# Side-chain swaps in a minibinder against a YCII-related protein

A loop methionine offers its long, nonpolar side chain at this site on the YCII-related domain-containing protein from Secundilactobacillus collinoides. The binder is a helical miniprotein of 79 residues.

Target sequence: MYVISMTVTKEESAALAKAHFEKHQAWFNQHIEDGHFLLVGPSKTHAMSGVIIAQAESRSALDQLISQDAYYPDIAHYDVNEFSADEVSPALSQFQGK

Starting binder: SLREAIRRARDLFDRLWDALIEAEERGESLDTPEVRRLKEEILDLVREEGSDRLRSIVYGYSMMMPQMRRAIEAEEARQ

A model of the two together, with the target as the first chain:
Amino acid sequence: MYVISMTVTKEESAALAKAHFEKHQAWFNQHIEDGHFLLVGPSKTHAMSGVIIAQAESRSALDQLISQDAYYPDIAHYDVNEFSADEVSPALSQFQGK
Amino acid sequence: SLREAIRRARDLFDRLWDALIEAEERGESLDTPEVRRLKEEILDLVREEGSDRLRSIVYGYSMMMPQMRRAIEAEEARQ
Repeated sequence: MYVISMTVTKEESAALAKAHFEKHQAWFNQHIEDGHFLLVGPSKTHAMSGVIIAQAESRSALDQLISQDAYYPDIAHYDVNEFSADEVSPALSQFQGK
Repeated sequence: SLREAIRRARDLFDRLWDALIEAEERGESLDTPEVRRLKEEILDLVREEGSDRLRSIVYGYSMMMPQMRRAIEAEEARQ
């Protein structure tokens, strides 16, 4: 599994920013629906930043998913941390929207 | 209801984006009376609903709007 920490680092006009944000939302909503993105949310600590908990068959498959984002490659920076979900709480669903 | 509040928030953000785009096209400051009014309507909606889920959705919508993000952060600091 993966933790993706992403930060938008490039300023854009309001029109471009709106268009890219709408495409970015469509992108993560698509992958929430197909099960690749298990958790998606804005960072409260870091400005212009978001966090994604993801699963994919490989790092290469994950990189293909990331390449579909409207912010890829130059508008945002993506930090990928691969980890093993060795312990999972049955309470996880209680944190939706928290 | 929370569903109605989320729908209202999306509408307000669409209007806020349009107001920012129009001000930018005119070569004006992005701090217009209409922008300020729309930002305050969003904050009022979050205050009235009191829902953590609505607050998180609004925070996500403001990801690319530093002035709205700052307004939300200031509101949270008061709580």

The binder's third helix meets that methionine, Met48, along with target Phe21 and Pro42, while its first helix lies along target residues Ser13 to Lys18. All structures and outcomes here are model predictions, and none comes from an experiment. Each trial makes swaps in the best binder so far, called the working design, and is compared with it.

## Trial 1: M63I

Binder Met63, in helix 3, rests against target Met48 and Ser49. With isoleucine here, predicted binding is improved, and the swap is kept.

Ile63 reaches target Phe21 and Pro42 as well as Met48. Its stiffer, branched side chain probably suits this nonpolar patch, although binder Tyr61 loses target Gln25 and binder Met64 loses target Tyr71.

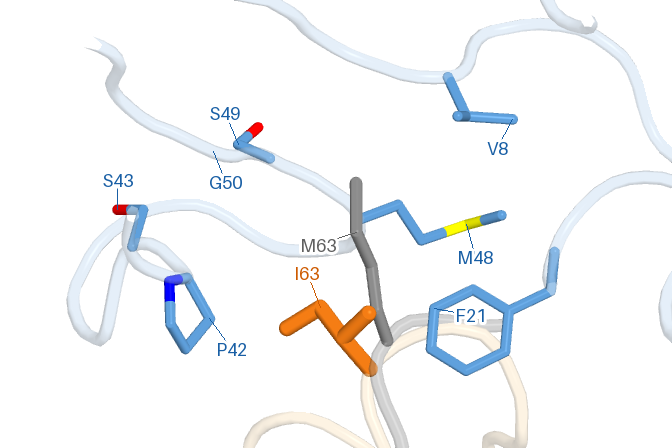
M63I, with the old side chain gray, the new one orange, and target residues including Phe21, Pro42 and Met48 blue. These views use one predicted model apiece and draw its polar contacts as dashes; the text counts only contacts that most of the models share.

## Trial 2: I21V+R53A+Y59Q+Q79R

Binder Ile21, in helix 1, contacts target Ala14, Ala15 and Lys18. In helix 3, Arg53 meets target Gln96, and Tyr59 meets target Pro42, Ser43 and Lys44. Terminal Gln79 has no steady partner.

Predicted binding is greatly reduced, and no reliable complex emerges. Lost nonpolar surface at positions 21 and 59 is one possible cause.

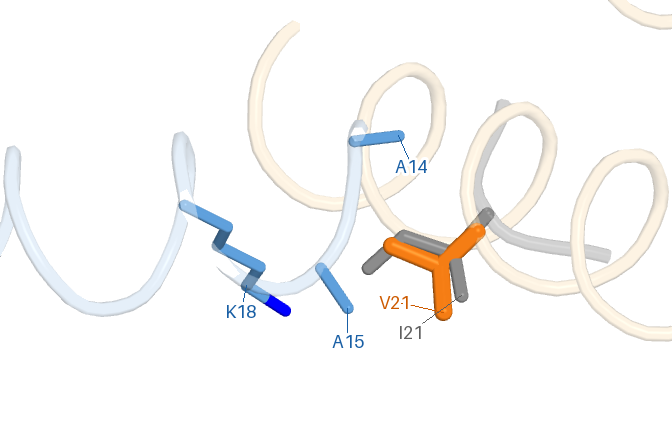
I21V beside target Ala14, Ala15 and Lys18.

## Trial 3: L30E+M64G

Leu30 sits in a binder loop without lasting target contact, while Met64, in helix 3, leans on target Val8, Phe21 and Met48. The pair improves predicted binding and joins the working design.

Gly64 only grazes the target, but binder Tyr61, Ile63 and Pro66 gain target Phe21, Ser49 and Met48, respectively. Ile63 gives up target Phe21, and Glu24 eases off target Ala14. Removing bulk may let the neighbours settle better, though neither swap is tested alone.

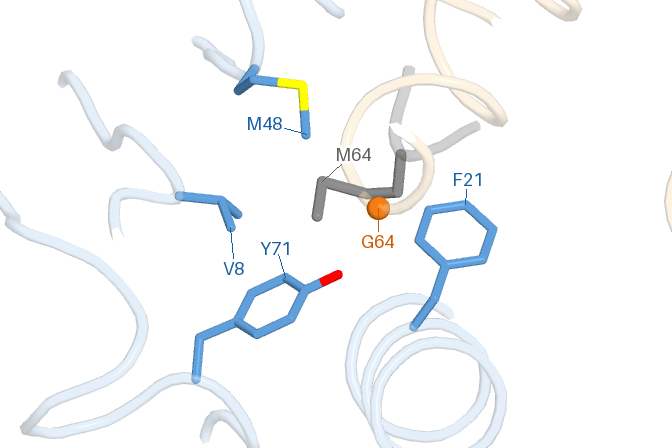
M64G among target Val8, Phe21, Met48 and Tyr71.

## Trial 4: I21L+E24N+D52E+R69E

In helix 1, Ile21 covers target Ala14, Ala15 and Lys18, and Glu24 hydrogen-bonds to the Ala14 backbone. Binder Asp52 brushes target Gly97. Arg69, in helix 4, bonds to the target backbone at Ser43 and Lys44 and lies against Ala47 and Met48.

The result is sharply reduced predicted binding, with no dependable pose. Reversing the charge at 69 or shortening residue 24 could each contribute.

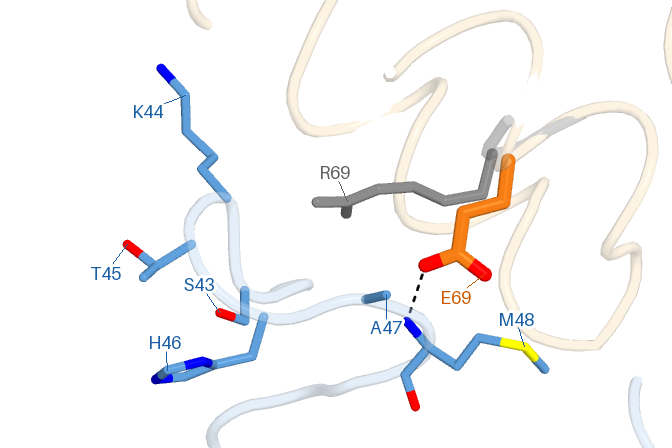
R69E by the target loop from Ser43 to Met48.

## Trial 5: D18E

Asp18, in binder helix 1, forms a salt bridge with target Lys18. Lengthening it leaves predicted binding essentially unchanged, so aspartate stays.

Glu18 hardly reaches the lysine, while binder Pro66 and Arg70 pick up target Glu11. Either the original bridge is worth little or these gains offset it.

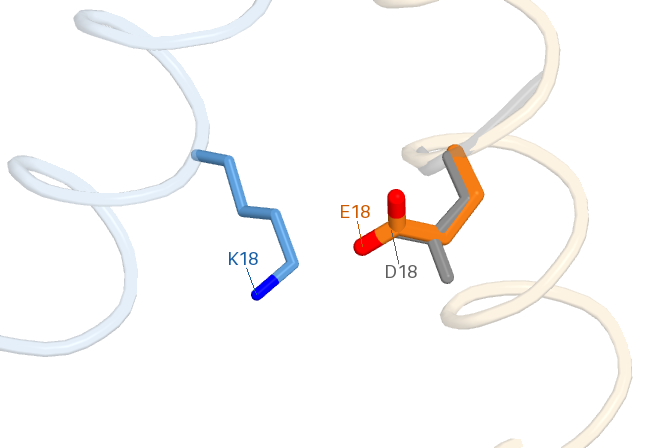
D18E opposite target Lys18.

## Trial 6: S56N+P66A

Ser56, in helix 3, skims target Pro42 and Gly97, and Pro66, in helix 4, sits against target Met48. Predicted binding is strongly reduced.

Asn56 makes only faint contacts, and Ala66 still meets Met48. Binder Trp17 loses target Ala14, and Arg69 its bond to target Lys44. Proline restricts the backbone, so its removal may loosen this part of the binder.

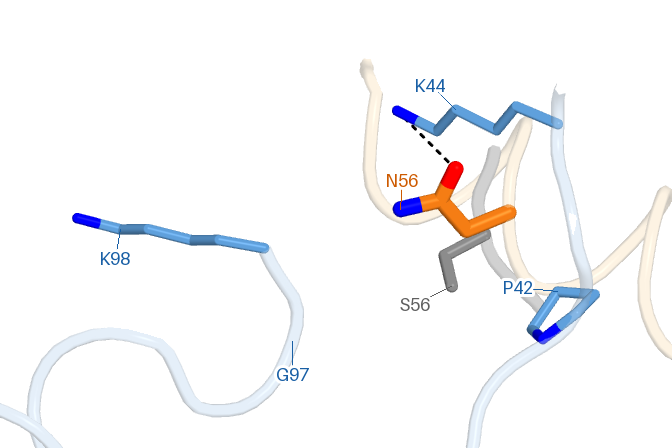
S56N near target Pro42, Lys44, Gly97 and Lys98.

## Trial 7: E24T

Binder Glu24 touches target Ser13 and hydrogen-bonds to the backbone of Ala14. Threonine reduces predicted binding.

Thr24 keeps just a glancing contact with Ala14. Glutamate likely has the reach and charge to engage an exposed backbone amide at the start of the target helix, which short, neutral threonine lacks.

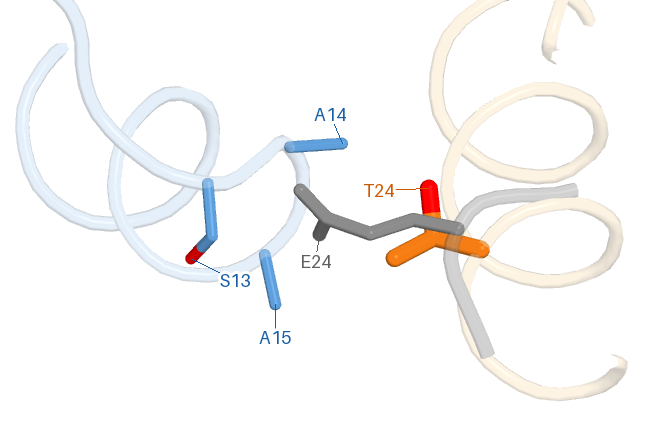
E24T alongside target Ser13, Ala14 and Ala15.

## Trial 8: E24W+D52H+P66Q+E73A

Binder Glu24 holds target Ser13 and Ala14, and Pro66 meets target Met48. Asp52 and Glu73 lightly touch target Gly97 and Ala47, respectively.

Together the swaps leave predicted binding far reduced and the binder's placement uncertain. Losing Glu24, already costly in trial 7, plausibly contributes, as may losing the proline.

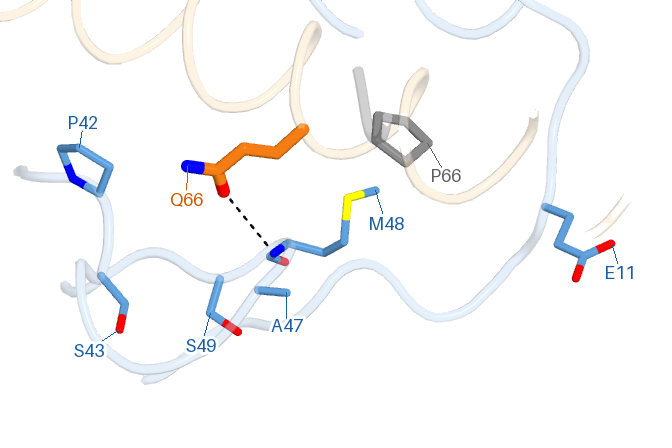
P66Q with target Glu11, Ala47 and Met48.

## Trial 9: R53E

Arg53, in binder helix 3, makes marginal contact with target Gln96 and Gly97. After the charge reversal, predicted binding is about unchanged, and the swap is not kept.

Glu53 merely brushes Gly97, suggesting that charge matters little at this edge.

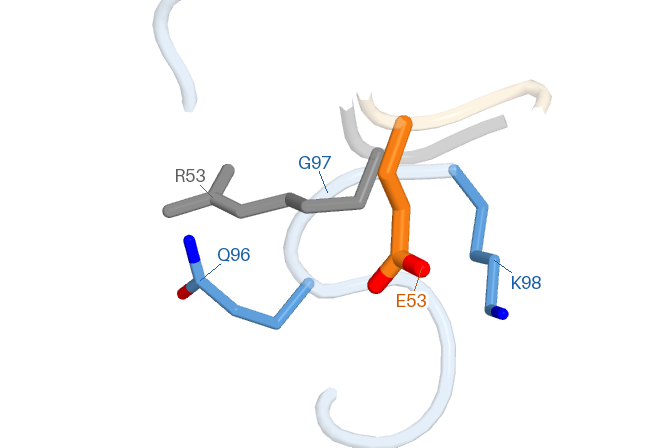
R53E near target Gln96, Gly97 and Lys98.

## Trial 10: A23V+R26A+S56N+P66A

Ala23 and Arg26, in helix 1, have no steady target partners. Ser56 grazes target Pro42 and Gly97, while Pro66 contacts target Met48. Predicted binding is reduced by a wide margin.

Asn56 now hydrogen-bonds to target Lys44, Ala66 retains target Met48, and binder Arg70 pairs with target Glu11, but Arg69 loses its Lys44 bond. The resemblance to trial 6 points toward the shared swaps, S56N and P66A.

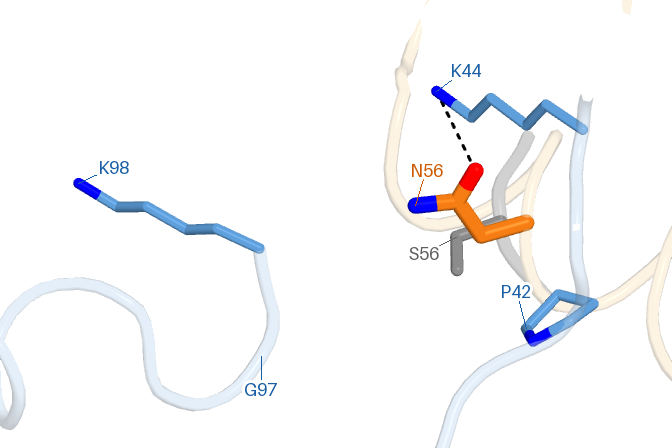
S56N with target Pro42, Lys44, Gly97 and Lys98.

## Trial 11: L20S

Leu20, in binder helix 1, only just reaches target Ala14. With serine, predicted binding is reduced.

Ser20 makes the same faint contact, so the interface does not explain the result. Leucine may support the binder's own helix or core.

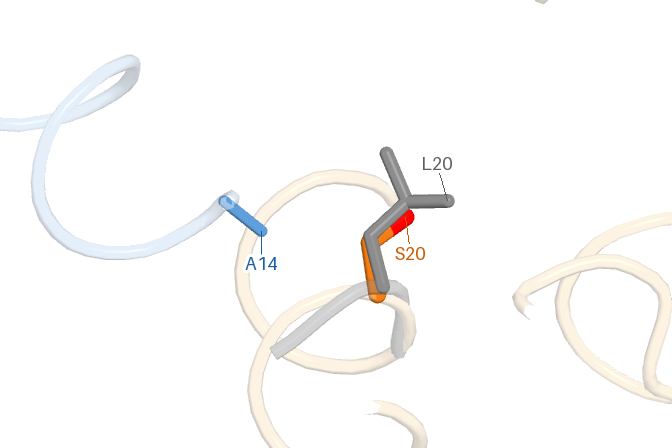
L20S next to target Ala14.

## Trial 12: D18P+R53Y+R69H+E73S

Binder Asp18 pairs with target Lys18, and Arg69 grips the target loop at Ser43, Lys44, Ala47 and Met48. Arg53 skirts target Gln96 and Gly97, and Glu73 skirts target Ala47. This set greatly reduces predicted binding.

Pro18 and Ser73 have no steady partners. Tyr53 rests on target Gly97, and His69 stays on the loop, bonding to the Met48 backbone. Proline inside helix 1 may distort it, though its effect is not isolated.

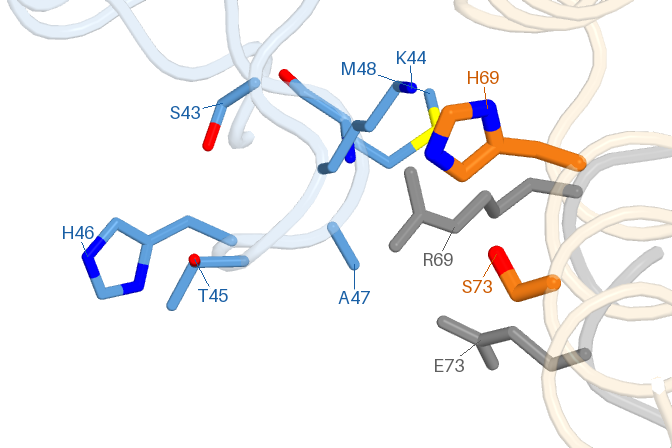
R69H and E73S by target residues Ser43 to Met48.

## Trial 13: A9V+R55E+S56N+Y59L

Binder Ala9 and Arg55 lack steady target contacts. In helix 3, Ser56 skims target Pro42 and Gly97, and Tyr59 lies across target Pro42 and Lys44. Predicted binding is improved, and all four swaps enter the working design.

Leu59 keeps Pro42, Asn56 brushes Pro42 and Lys44, and Val9 and Glu55 remain unengaged. Binder Pro66 gains target Glu11, while Arg69 loses its backbone bonds. Leucine may fit the nonpolar ring of Pro42 well, but the credit belongs to the set. Since Asn56 is tolerated here, P66A becomes the likelier problem in trials 6 and 10.

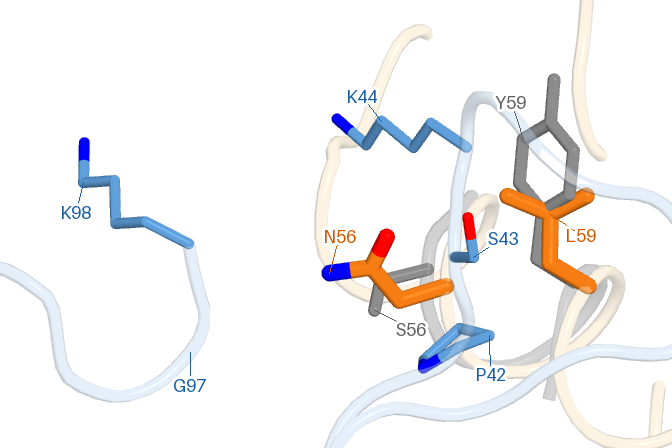
Y59L and S56N around target Pro42, Ser43 and Lys44.

## Trial 14: S62M+P66A

Ser62, in helix 3, lightly touches target Met48, and Pro66 nestles against target Glu11 and Met48. Here predicted binding is heavily reduced, with no trustworthy pose.

This fits a need for proline at 66, although a bulky Met62 might also crowd the interface.

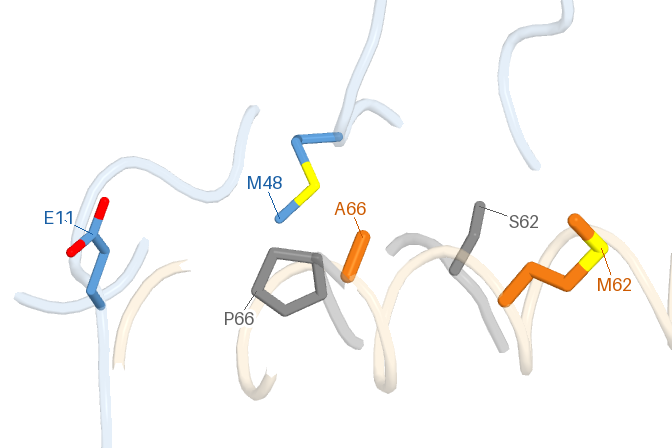
P66A and S62M beside target Glu11 and Met48.

## Trial 15: E24V+N56K+Y61H+E73W

Binder Glu24 engages target Ser13 and Ala14, and Tyr61 leans on target Phe21. Asn56 grazes target Pro42 and Lys44, and Glu73 grazes target Ala47.

Predicted binding is much reduced, and the complex cannot be placed with confidence. Valine cannot replace the glutamate's hydrogen bond, and Lys56 may repel target Lys44.

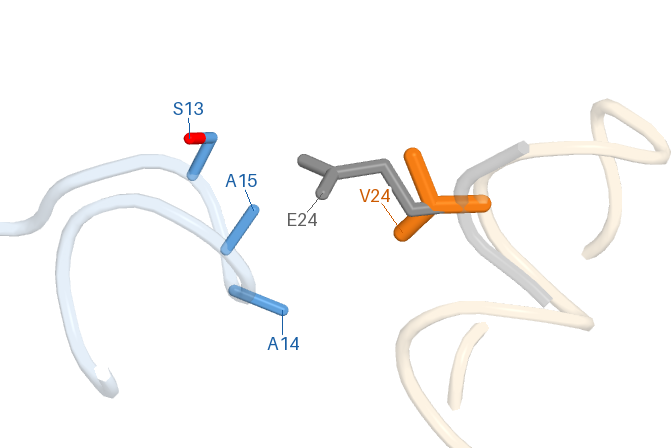
E24V, laid onto the earlier design's pose, near target Ser13, Ala14 and Ala15.

## Trial 16: L59K+Y61R+I63N+Q67K

Binder Leu59 meets target Pro42, Tyr61 meets target Phe21, and Ile63 spans target Pro42, Met48 and Ser49. Gln67, in helix 4, brushes target Glu11. With these swaps, predicted binding is severely reduced.

Asn63 hydrogen-bonds to the target backbone at Met48 and Ser49, Lys67 forms a salt bridge with Glu11, and Arg61 retains Phe21, but Lys59 makes little contact. The new polar bonds probably cannot repay the cost of shedding water and losing hydrophobic contact.

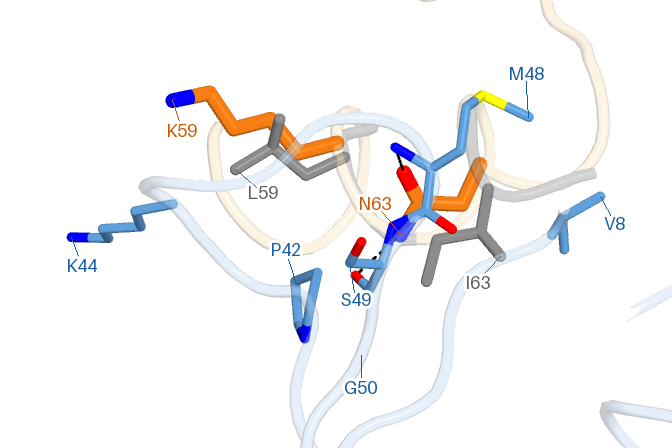
I63N and L59K among target Pro42, Lys44, Met48 and Ser49.

## The resulting design

The best design comes from trial 13 and carries A9V+L30E+R55E+S56N+Y59L+M63I+M64G. Its predicted binding is greatly improved over the start, and its interface is modelled with confidence.

Final binder: SLREAIRRVRDLFDRLWDALIEAEERGESEDTPEVRRLKEEILDLVREEGSDRLENIVLGYSIGMPQMRRAIEAEEARQ

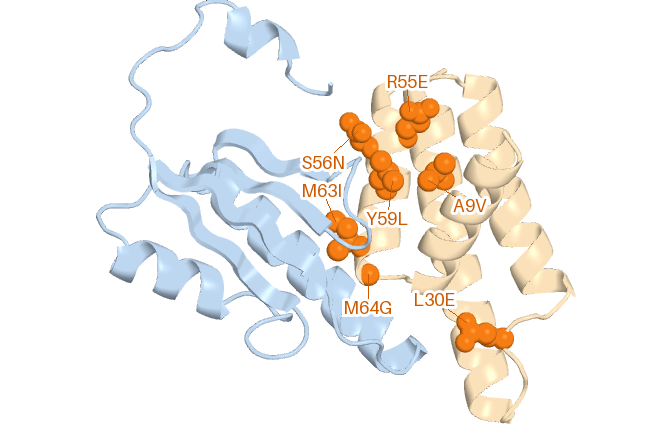
The final complex, with the target pale blue, the binder pale orange, and side chains that differ from the start as orange spheres.

## What this target wants from a binder

The predictions favor a compact hydrophobic surface against target Phe21, Pro42 and Met48. Isoleucine at binder position 63 has the most direct support. Leu59 and Gly64 arrive with other swaps, and aromatic Tyr61 covers Phe21. In helix 4, rigid Pro66 appears important, Arg69 lies along target Ala47 and Met48, and Arg70 supplies a positive partner for target Glu11.

On helix 1, the predictions favor a long acidic side chain at 24 for the target's Ala14 backbone, and leucine over serine at 20. Trp17 and Ile21 provide nonpolar contact with the target helix, while position 18 accepts either acid and peripheral position 53 either charge.

The changes to avoid are replacing Glu24 and, judging from combined swaps, removing Pro66, putting proline within helix 1, or making the hydrophobic surface polar. Extra hydrogen bonds and salt bridges do not by themselves ensure better predicted binding.